Editing a minibinder against a Vibrio DUF695 protein

The target is a DUF695 domain-containing protein from Vibrio.

Target sequence: MSLNLEETAWSIAQGRTPEYKFEIRFRQFKEKPPTTEYGQRLNIFWEMSDVLSNGFPNKSELDKLHDFENRLIEAVENDEFSIMSMVLTGNGERELVFHTPDPQEFVSRLSSMPQEQVPYPIQINLNEDPEWDYYFDEISNIRGA

Starting binder sequence: MEVLEVDLTYKQTLKLAEIVEEEYGEYEDGDIVVKYDEEENRLYVYVVDEDGERYASSVDLNQ

Here is the predicted structure of the unmutated complex.
Amino acid sequence: MSLNLEETAWSIAQGRTPEYKFEIRFRQFKEKPPTTEYGQRLNIFWEMSDVLSNGFPNKSELDKLHDFENRLIEAVENDEFSIMSMVLTGNGERELVFHTPDPQEFVSRLSSMPQEQVPYPIQINLNEDPEWDYYFDEISNIRGA
Amino acid sequence: MEVLEVDLTYKQTLKLAEIVEEEYGEYEDGDIVVKYDEEENRLYVYVVDEDGERYASSVDLNQ
Repeated sequence: MSLNLEETAWSIAQGRTPEYKFEIRFRQFKEKPPTTEYGQRLNIFWEMSDVLSNGFPNKSELDKLHDFENRLIEAVENDEFSIMSMVLTGNGERELVFHTPDPQEFVSRLSSMPQEQVPYPIQINLNEDPEWDYYFDEISNIRGA
Repeated sequence: MEVLEVDLTYKQTLKLAEIVEEEYGEYEDGDIVVKYDEEENRLYVYVVDEDGERYASSVDLNQ
């Protein structure tokens, strides 16, 4: 049975540490996701240039972030090649969390999607995560467990 | 941690997040609260500070 990512649910959580406010958009799965098949985790960190005193982006940065996310989703999720599980925002940074079977193909698609005249201000971490521990640990923290 | 107990589509979540993030941009010292109205199937966004709660915007989930 094919995974229909367009029909998965999302939600949002908000919180704060003593130092900053944060926001988490997260995907919710009705069935256990295919974590072993999508066992490589890419964490994409966007370092904001125009950050408000509360750690959140101003309007100009938000527009750039919105364009980047839409392009990337179109490049890697529409054919169910990869799955985005969370987007975390705060402290001058946005983190997009993807799970993929093929990180080299992921980076190839990222490089081939529409670009701006300056490089996107991103850093990418790759880790094996065949149980999606990163995602499920964060969901547990959101729920207070 | 404040969790919105409503299932949203990706597009609805993007729209809500954009509104919340823009309000943080306009009201740096306050908090943003999102409330769900089940009868209207609509999300209401409020700015909260020491003076109280002020309506800012909403998202129609029937769209």

All the structures and binding outcomes described here come from computation, and none has been measured.

The first trial makes the edits L4M and D7E in the binder's N-terminal loop. L4 rests against target I12 and makes backbone hydrogen bonds with S11 and I12, while D7 touches target A9 and hydrogen-bonds to Q28. Predicted affinity is much lower, so the starting sequence remains the working design. M4 keeps only the backbone bond to I12, and E7 trades Q28 for a salt bridge with target K30. The longer side chains may fit this stretch poorly, but their effects cannot be separated.

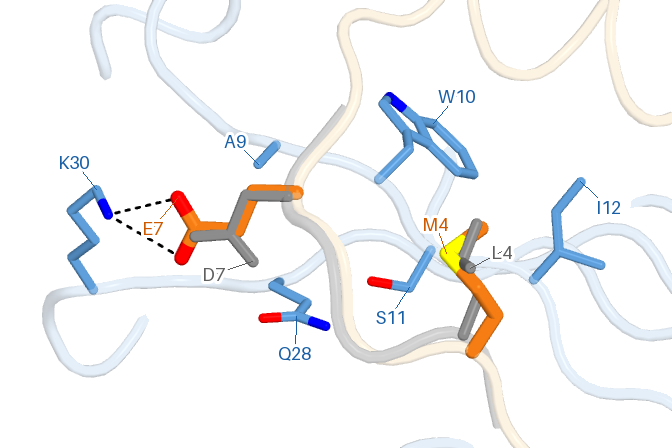
L4M and D7E near target A9, S11, I12, Q28 and K30, with old side chains gray, new ones orange and target residues blue. Here and below, any dashes link polar atoms that lie close in one sampled model; the text counts only contacts that most of the models share.

The second trial, T13N, changes a threonine in the binder's first helix that lies against target W10 and R25. The result is expected to be a stronger binder and becomes the working design. Asparagine stays against W10 and adds hydrogen bonds to R25 and the backbone of target S11. Its amide probably helps by reaching polar partners that threonine leaves unused, particularly the arginine.

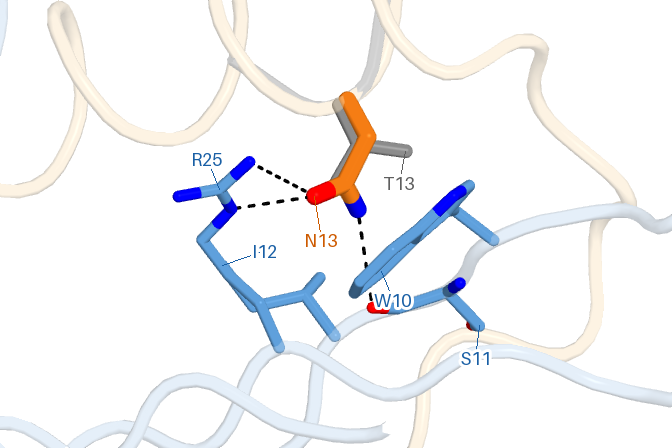
T13N beside target W10, S11, I12 and R25.

Farther along the helix, V20I replaces a valine that only grazes target Q14 and E23. Predicted affinity is higher, and the edit is kept. Isoleucine settles against Q14, suggesting that its extra carbon closes a small gap between helix and target.

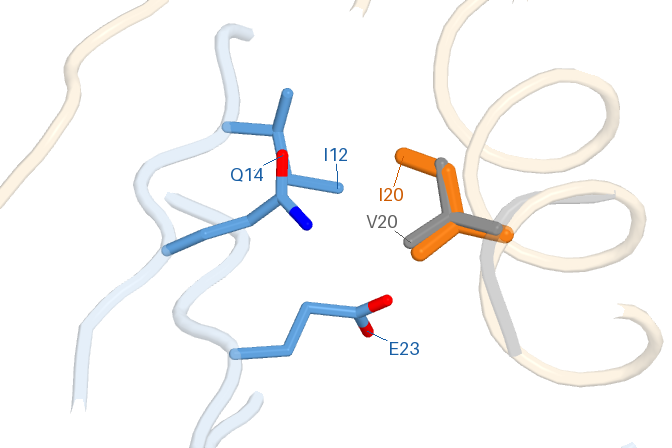
V20I with target I12, Q14 and E23.

Y10M replaces a helix tyrosine that contacts target W10 and M84 and hydrogen-bonds to E69. This variant is expected to be a weaker binder and is set aside. Methionine retains only the W10 contact, and binder N13 loses its hydrogen bond to target R25. The likely cost is the loss of a broad ring and a hydroxyl, which together serve both the nonpolar and the acidic parts of this patch.

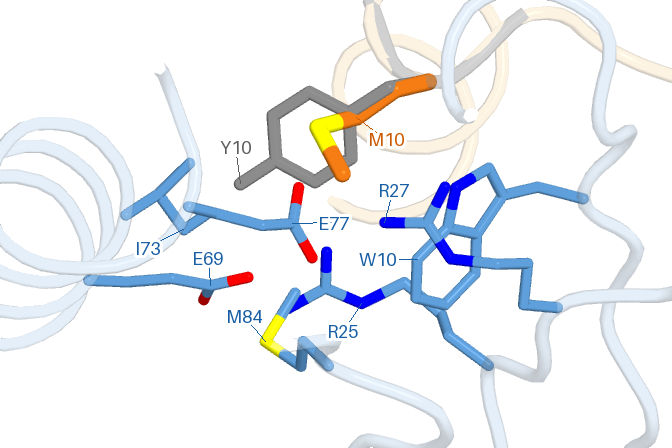
Y10M among target W10, R25, E69, I73 and M84.

The fifth trial is E21V. This helix glutamate lies against target E23, F56 and L62, forming a salt bridge with R94 but sitting close to the like charge of E23. With valine, predicted affinity is much lower, and the edit is dropped. V21 touches target F56, P57 and L62 but loses E23 and R94, while binder E28 loses contacts with target L52 and the S53 backbone. A short, beta-branched side chain may fill this space too poorly to repay the lost salt bridge.

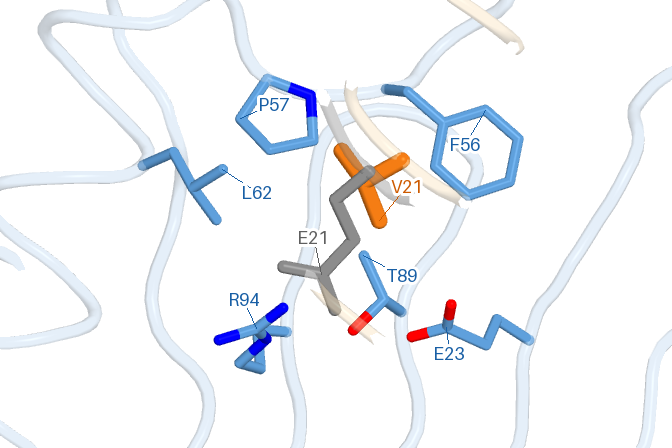
E21V among target E23, F56, P57, L62 and R94.

N13D puts a charge on the helix asparagine, which touches target W10 and R25 and hydrogen-bonds to R25 and S11. Predicted affinity is about the same, so N13 stays. Aspartate forms a salt bridge with R25 and gives up the S11 bond. A polar link to the arginine thus seems to be the useful feature that both residues share.

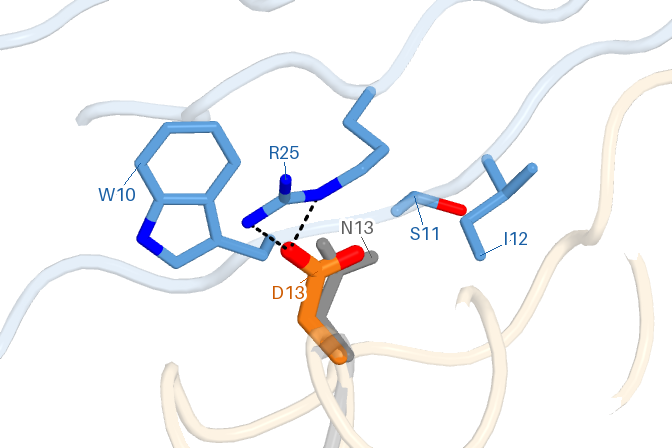
N13D beside target W10, S11, I12 and R25.

The seventh trial pairs E22W in the helix with E28F in the following loop. E22 forms a salt bridge with target K59, and E28 touches target L52 and hydrogen-bonds with S53 and N54. The pair is expected to bind about as well as the working design and is not adopted. W22 leans on K59, and F28 keeps only its backbone bond to N54. Binder E26 picks up a salt bridge with K59, which may offset some of the losses.

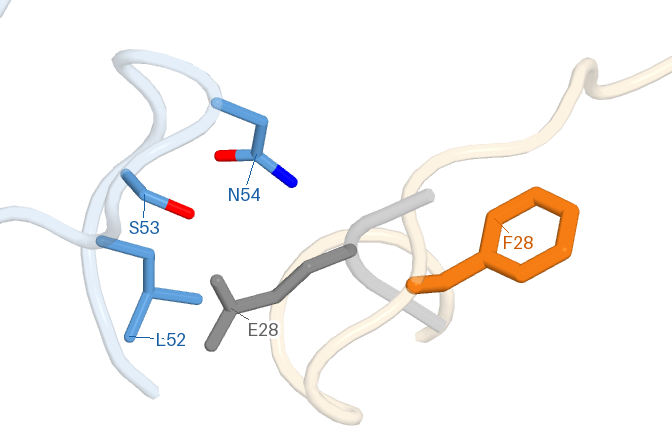
E28F next to target L52, S53 and N54.

The eighth trial combines E21L in the helix with G30A in the loop. E21 still lies against target E23, F56 and L62 and pairs with R94, while the backbone of G30 hydrogen-bonds to target K21. Predicted affinity is higher, and both edits enter the working design. Leucine loses the salt bridge but keeps the packing against E23, F56 and L62 without the charge repulsion. A30 preserves the backbone bond, and binder L14 and E18 gain contacts with target R25 and L62, respectively. Leucine reaches farther than valine and suits a helix better, which could explain the contrast with E21V, although G30A may also contribute.

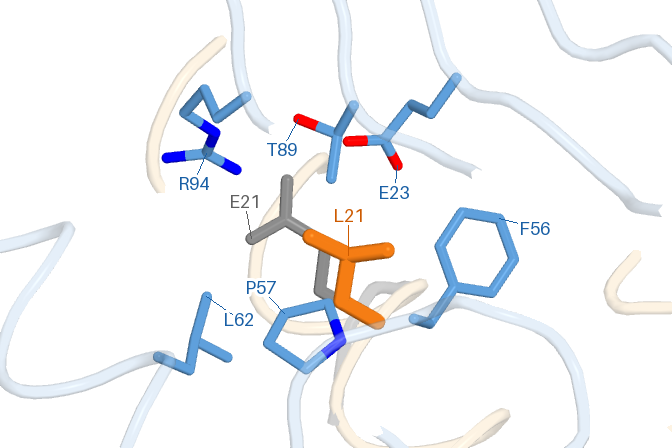
E21L among target E23, F56, P57, L62 and R94.

A17S adds a hydroxyl to a helix alanine that rests on target R25. Predicted affinity hardly changes, and alanine is retained. Serine keeps that contact and hydrogen-bonds to target E23. The new bond may only repay the cost of taking the hydroxyl out of water.

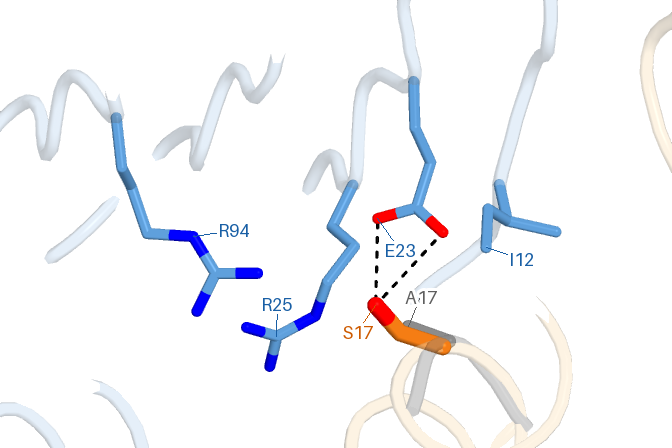
A17S near target I12, E23, R25 and R94.

The tenth trial makes the edits V3L and E18Y. V3, in the N-terminal loop, touches target I142, and E18, in the helix, lies against target L62 and H66 and hydrogen-bonds to the histidine. The variant is expected to be neither a stronger nor a weaker binder, and neither edit is kept. L3 moves from I142 to target A13, F26 and R143. Y18 keeps the packing but hydrogen-bonds to target D63 instead. Both edits appear to exchange contacts for others of similar worth.

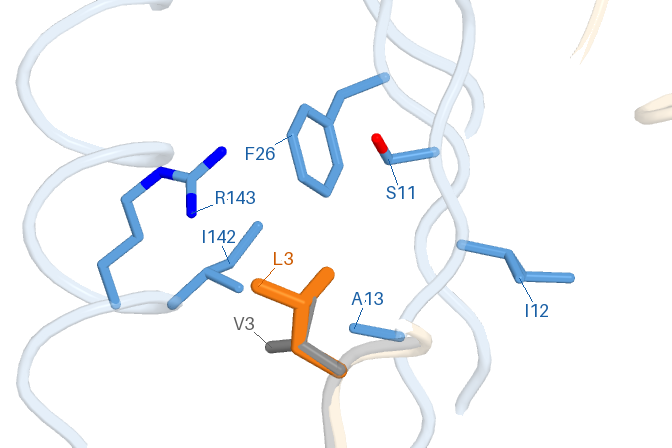
V3L among target A13, F26, I142 and R143.

Next, E18Y is combined with L8Q. E18 has the same contacts with target L62 and H66, and L8, in the loop before the helix, pairs its backbone with that of target W10. Predicted affinity stays about level, leaving the working design as it is. Q8 keeps the backbone pairing, and Y18 hydrogen-bonds to target K59 and D63. Binder L14 loses its contact with target R25, and binder Y24 its bond to target N54, perhaps cancelling any gain.

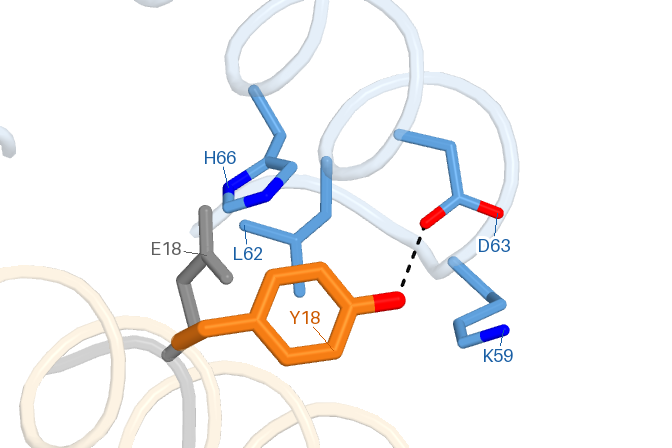
E18Y beside target K59, L62, D63 and H66.

The twelfth trial makes L8Q alone, at the loop position bonded to target W10. Binding is expected to be much the same, and leucine stays. The hydrogen bond persists with glutamine, and because it joins backbone to backbone, it probably depends little on which of these side chains is present.

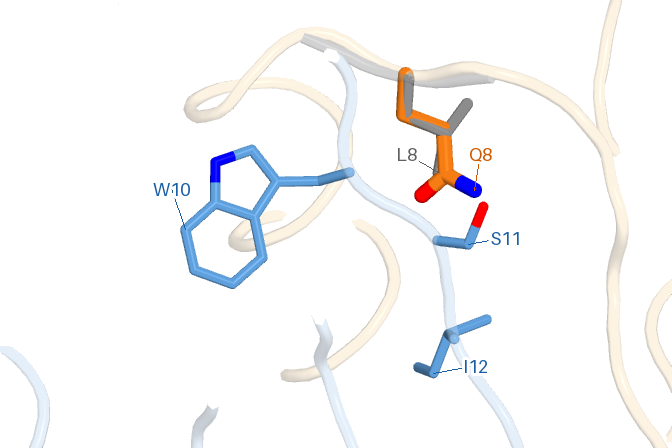
L8Q alongside target W10, S11 and I12.

V3I enlarges the loop valine that touches target I142. There is no clear change in predicted affinity, so the edit is not carried forward. Isoleucine keeps I142 and reaches target R143, while binder L4 loses its backbone bond to target S11. The added packing may be balanced by that small disturbance next door.

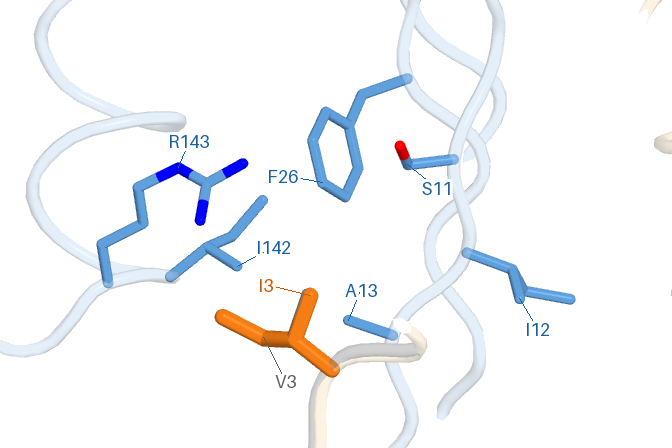
V3I near target S11, I142 and R143.

The fourteenth trial joins Y24N with E40K. Y24, in the helix, lies against target K21 and F56 and hydrogen-bonds to Q14 and, through its backbone, N54. E40 sits in a loop with no lasting target contact. Predicted affinity is similar, and the working design stands. N24 loses Q14 but keeps F56 and N54 and hydrogen-bonds to K21, while K40 finds no steady partner. Binder D31 loses its salt bridge to target K21, and binder L21 gains a contact with target T89. The rearranged contacts seem to make up for the missing ring.

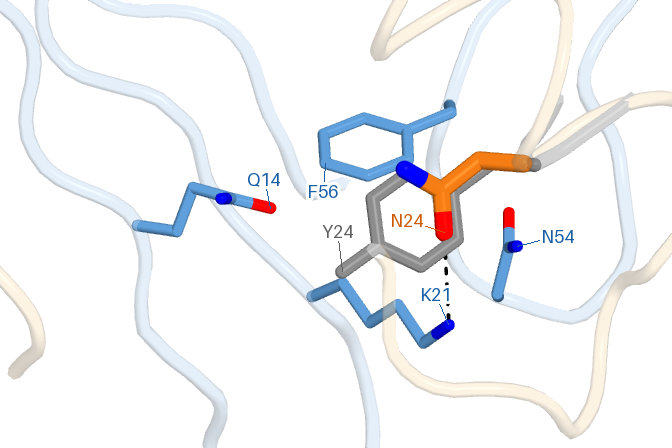
Y24N among target Q14, K21, N54 and F56.

E18Y is then made by itself, replacing the helix glutamate that contacts target L62 and H66. It is expected to give a comparable binder and is not kept. Tyrosine again packs there and hydrogen-bonds to target K59 and D63, while the L14 and Y24 contacts lost from the binder in the eleventh trial are lost here too. This supports the idea of a roughly even exchange.

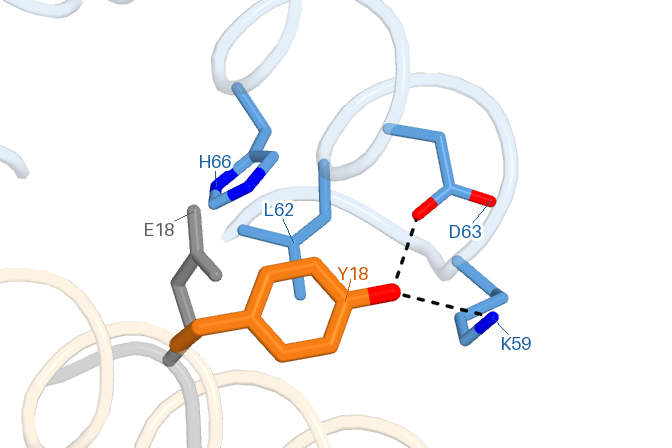
E18Y with target K59, L62, D63 and H66.

The sixteenth trial makes V3L alone, at the loop valine against target I142. Predicted affinity is essentially unchanged, and valine remains. Leucine touches target A13, F26, I142 and R143, but binder L4 again loses its bond to target S11. That loss accompanies both larger residues tried here and may cancel the benefit of their wider reach.

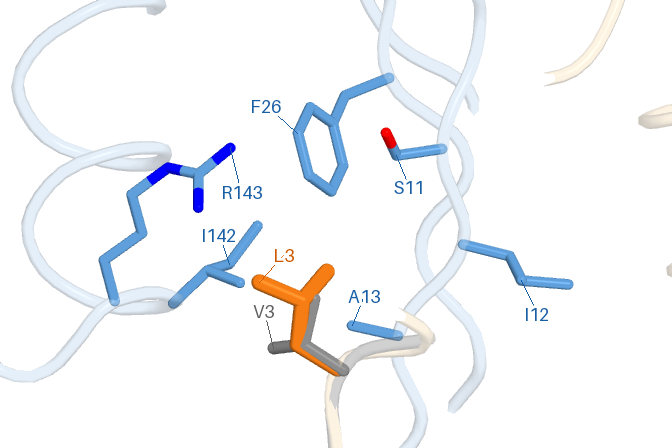
V3L near target S11, A13, F26, I142 and R143.

The best design overall is the working design from the eighth trial, carrying T13N, V20I, E21L and G30A. Its predicted affinity is much higher than that of the start, and its interface is modelled with confidence.

Final binder sequence: MEVLEVDLTYKQNLKLAEIILEEYGEYEDADIVVKYDEEENRLYVYVVDEDGERYASSVDLNQ

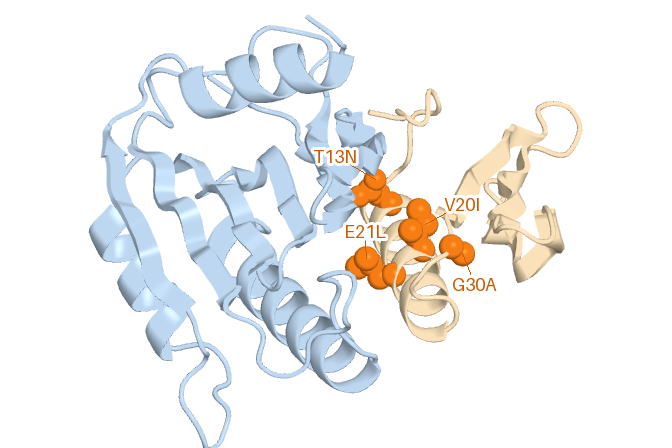
The whole final complex, with the target pale blue, the binder pale orange and the side chains that differ from the start as orange spheres.

The predictions favor a binder that lays an extended loop along the target's strand and a helix across the neighboring surface. Binder positions 2, 4 and 8 pair their backbones with target Q14, I12 and W10. Acidic binder residues E5, E22 and D31 meet target R143, K59 and the R16 and K21 pair, respectively, although these salt bridges are not tested in isolation.

In the helix, the predictions favor tyrosine at position 10, facing target W10 and E69, and asparagine or aspartate at 13 to engage target R25. Isoleucine is preferred to valine at 20, though its contact with target Q14 is not a steady feature of the final model, so the reason is uncertain. Leucine at 21, against target E23, F56 and L62, is favored together with alanine at 30.

The edits to avoid, by these predictions, are methionine at 10, valine at 21, and L4M combined with D7E. Those tried at binder positions 3, 8, 17, 18, 22, 24, 28 and 40 leave predicted affinity about level even where they add contacts, so each new contact should be weighed against what it displaces.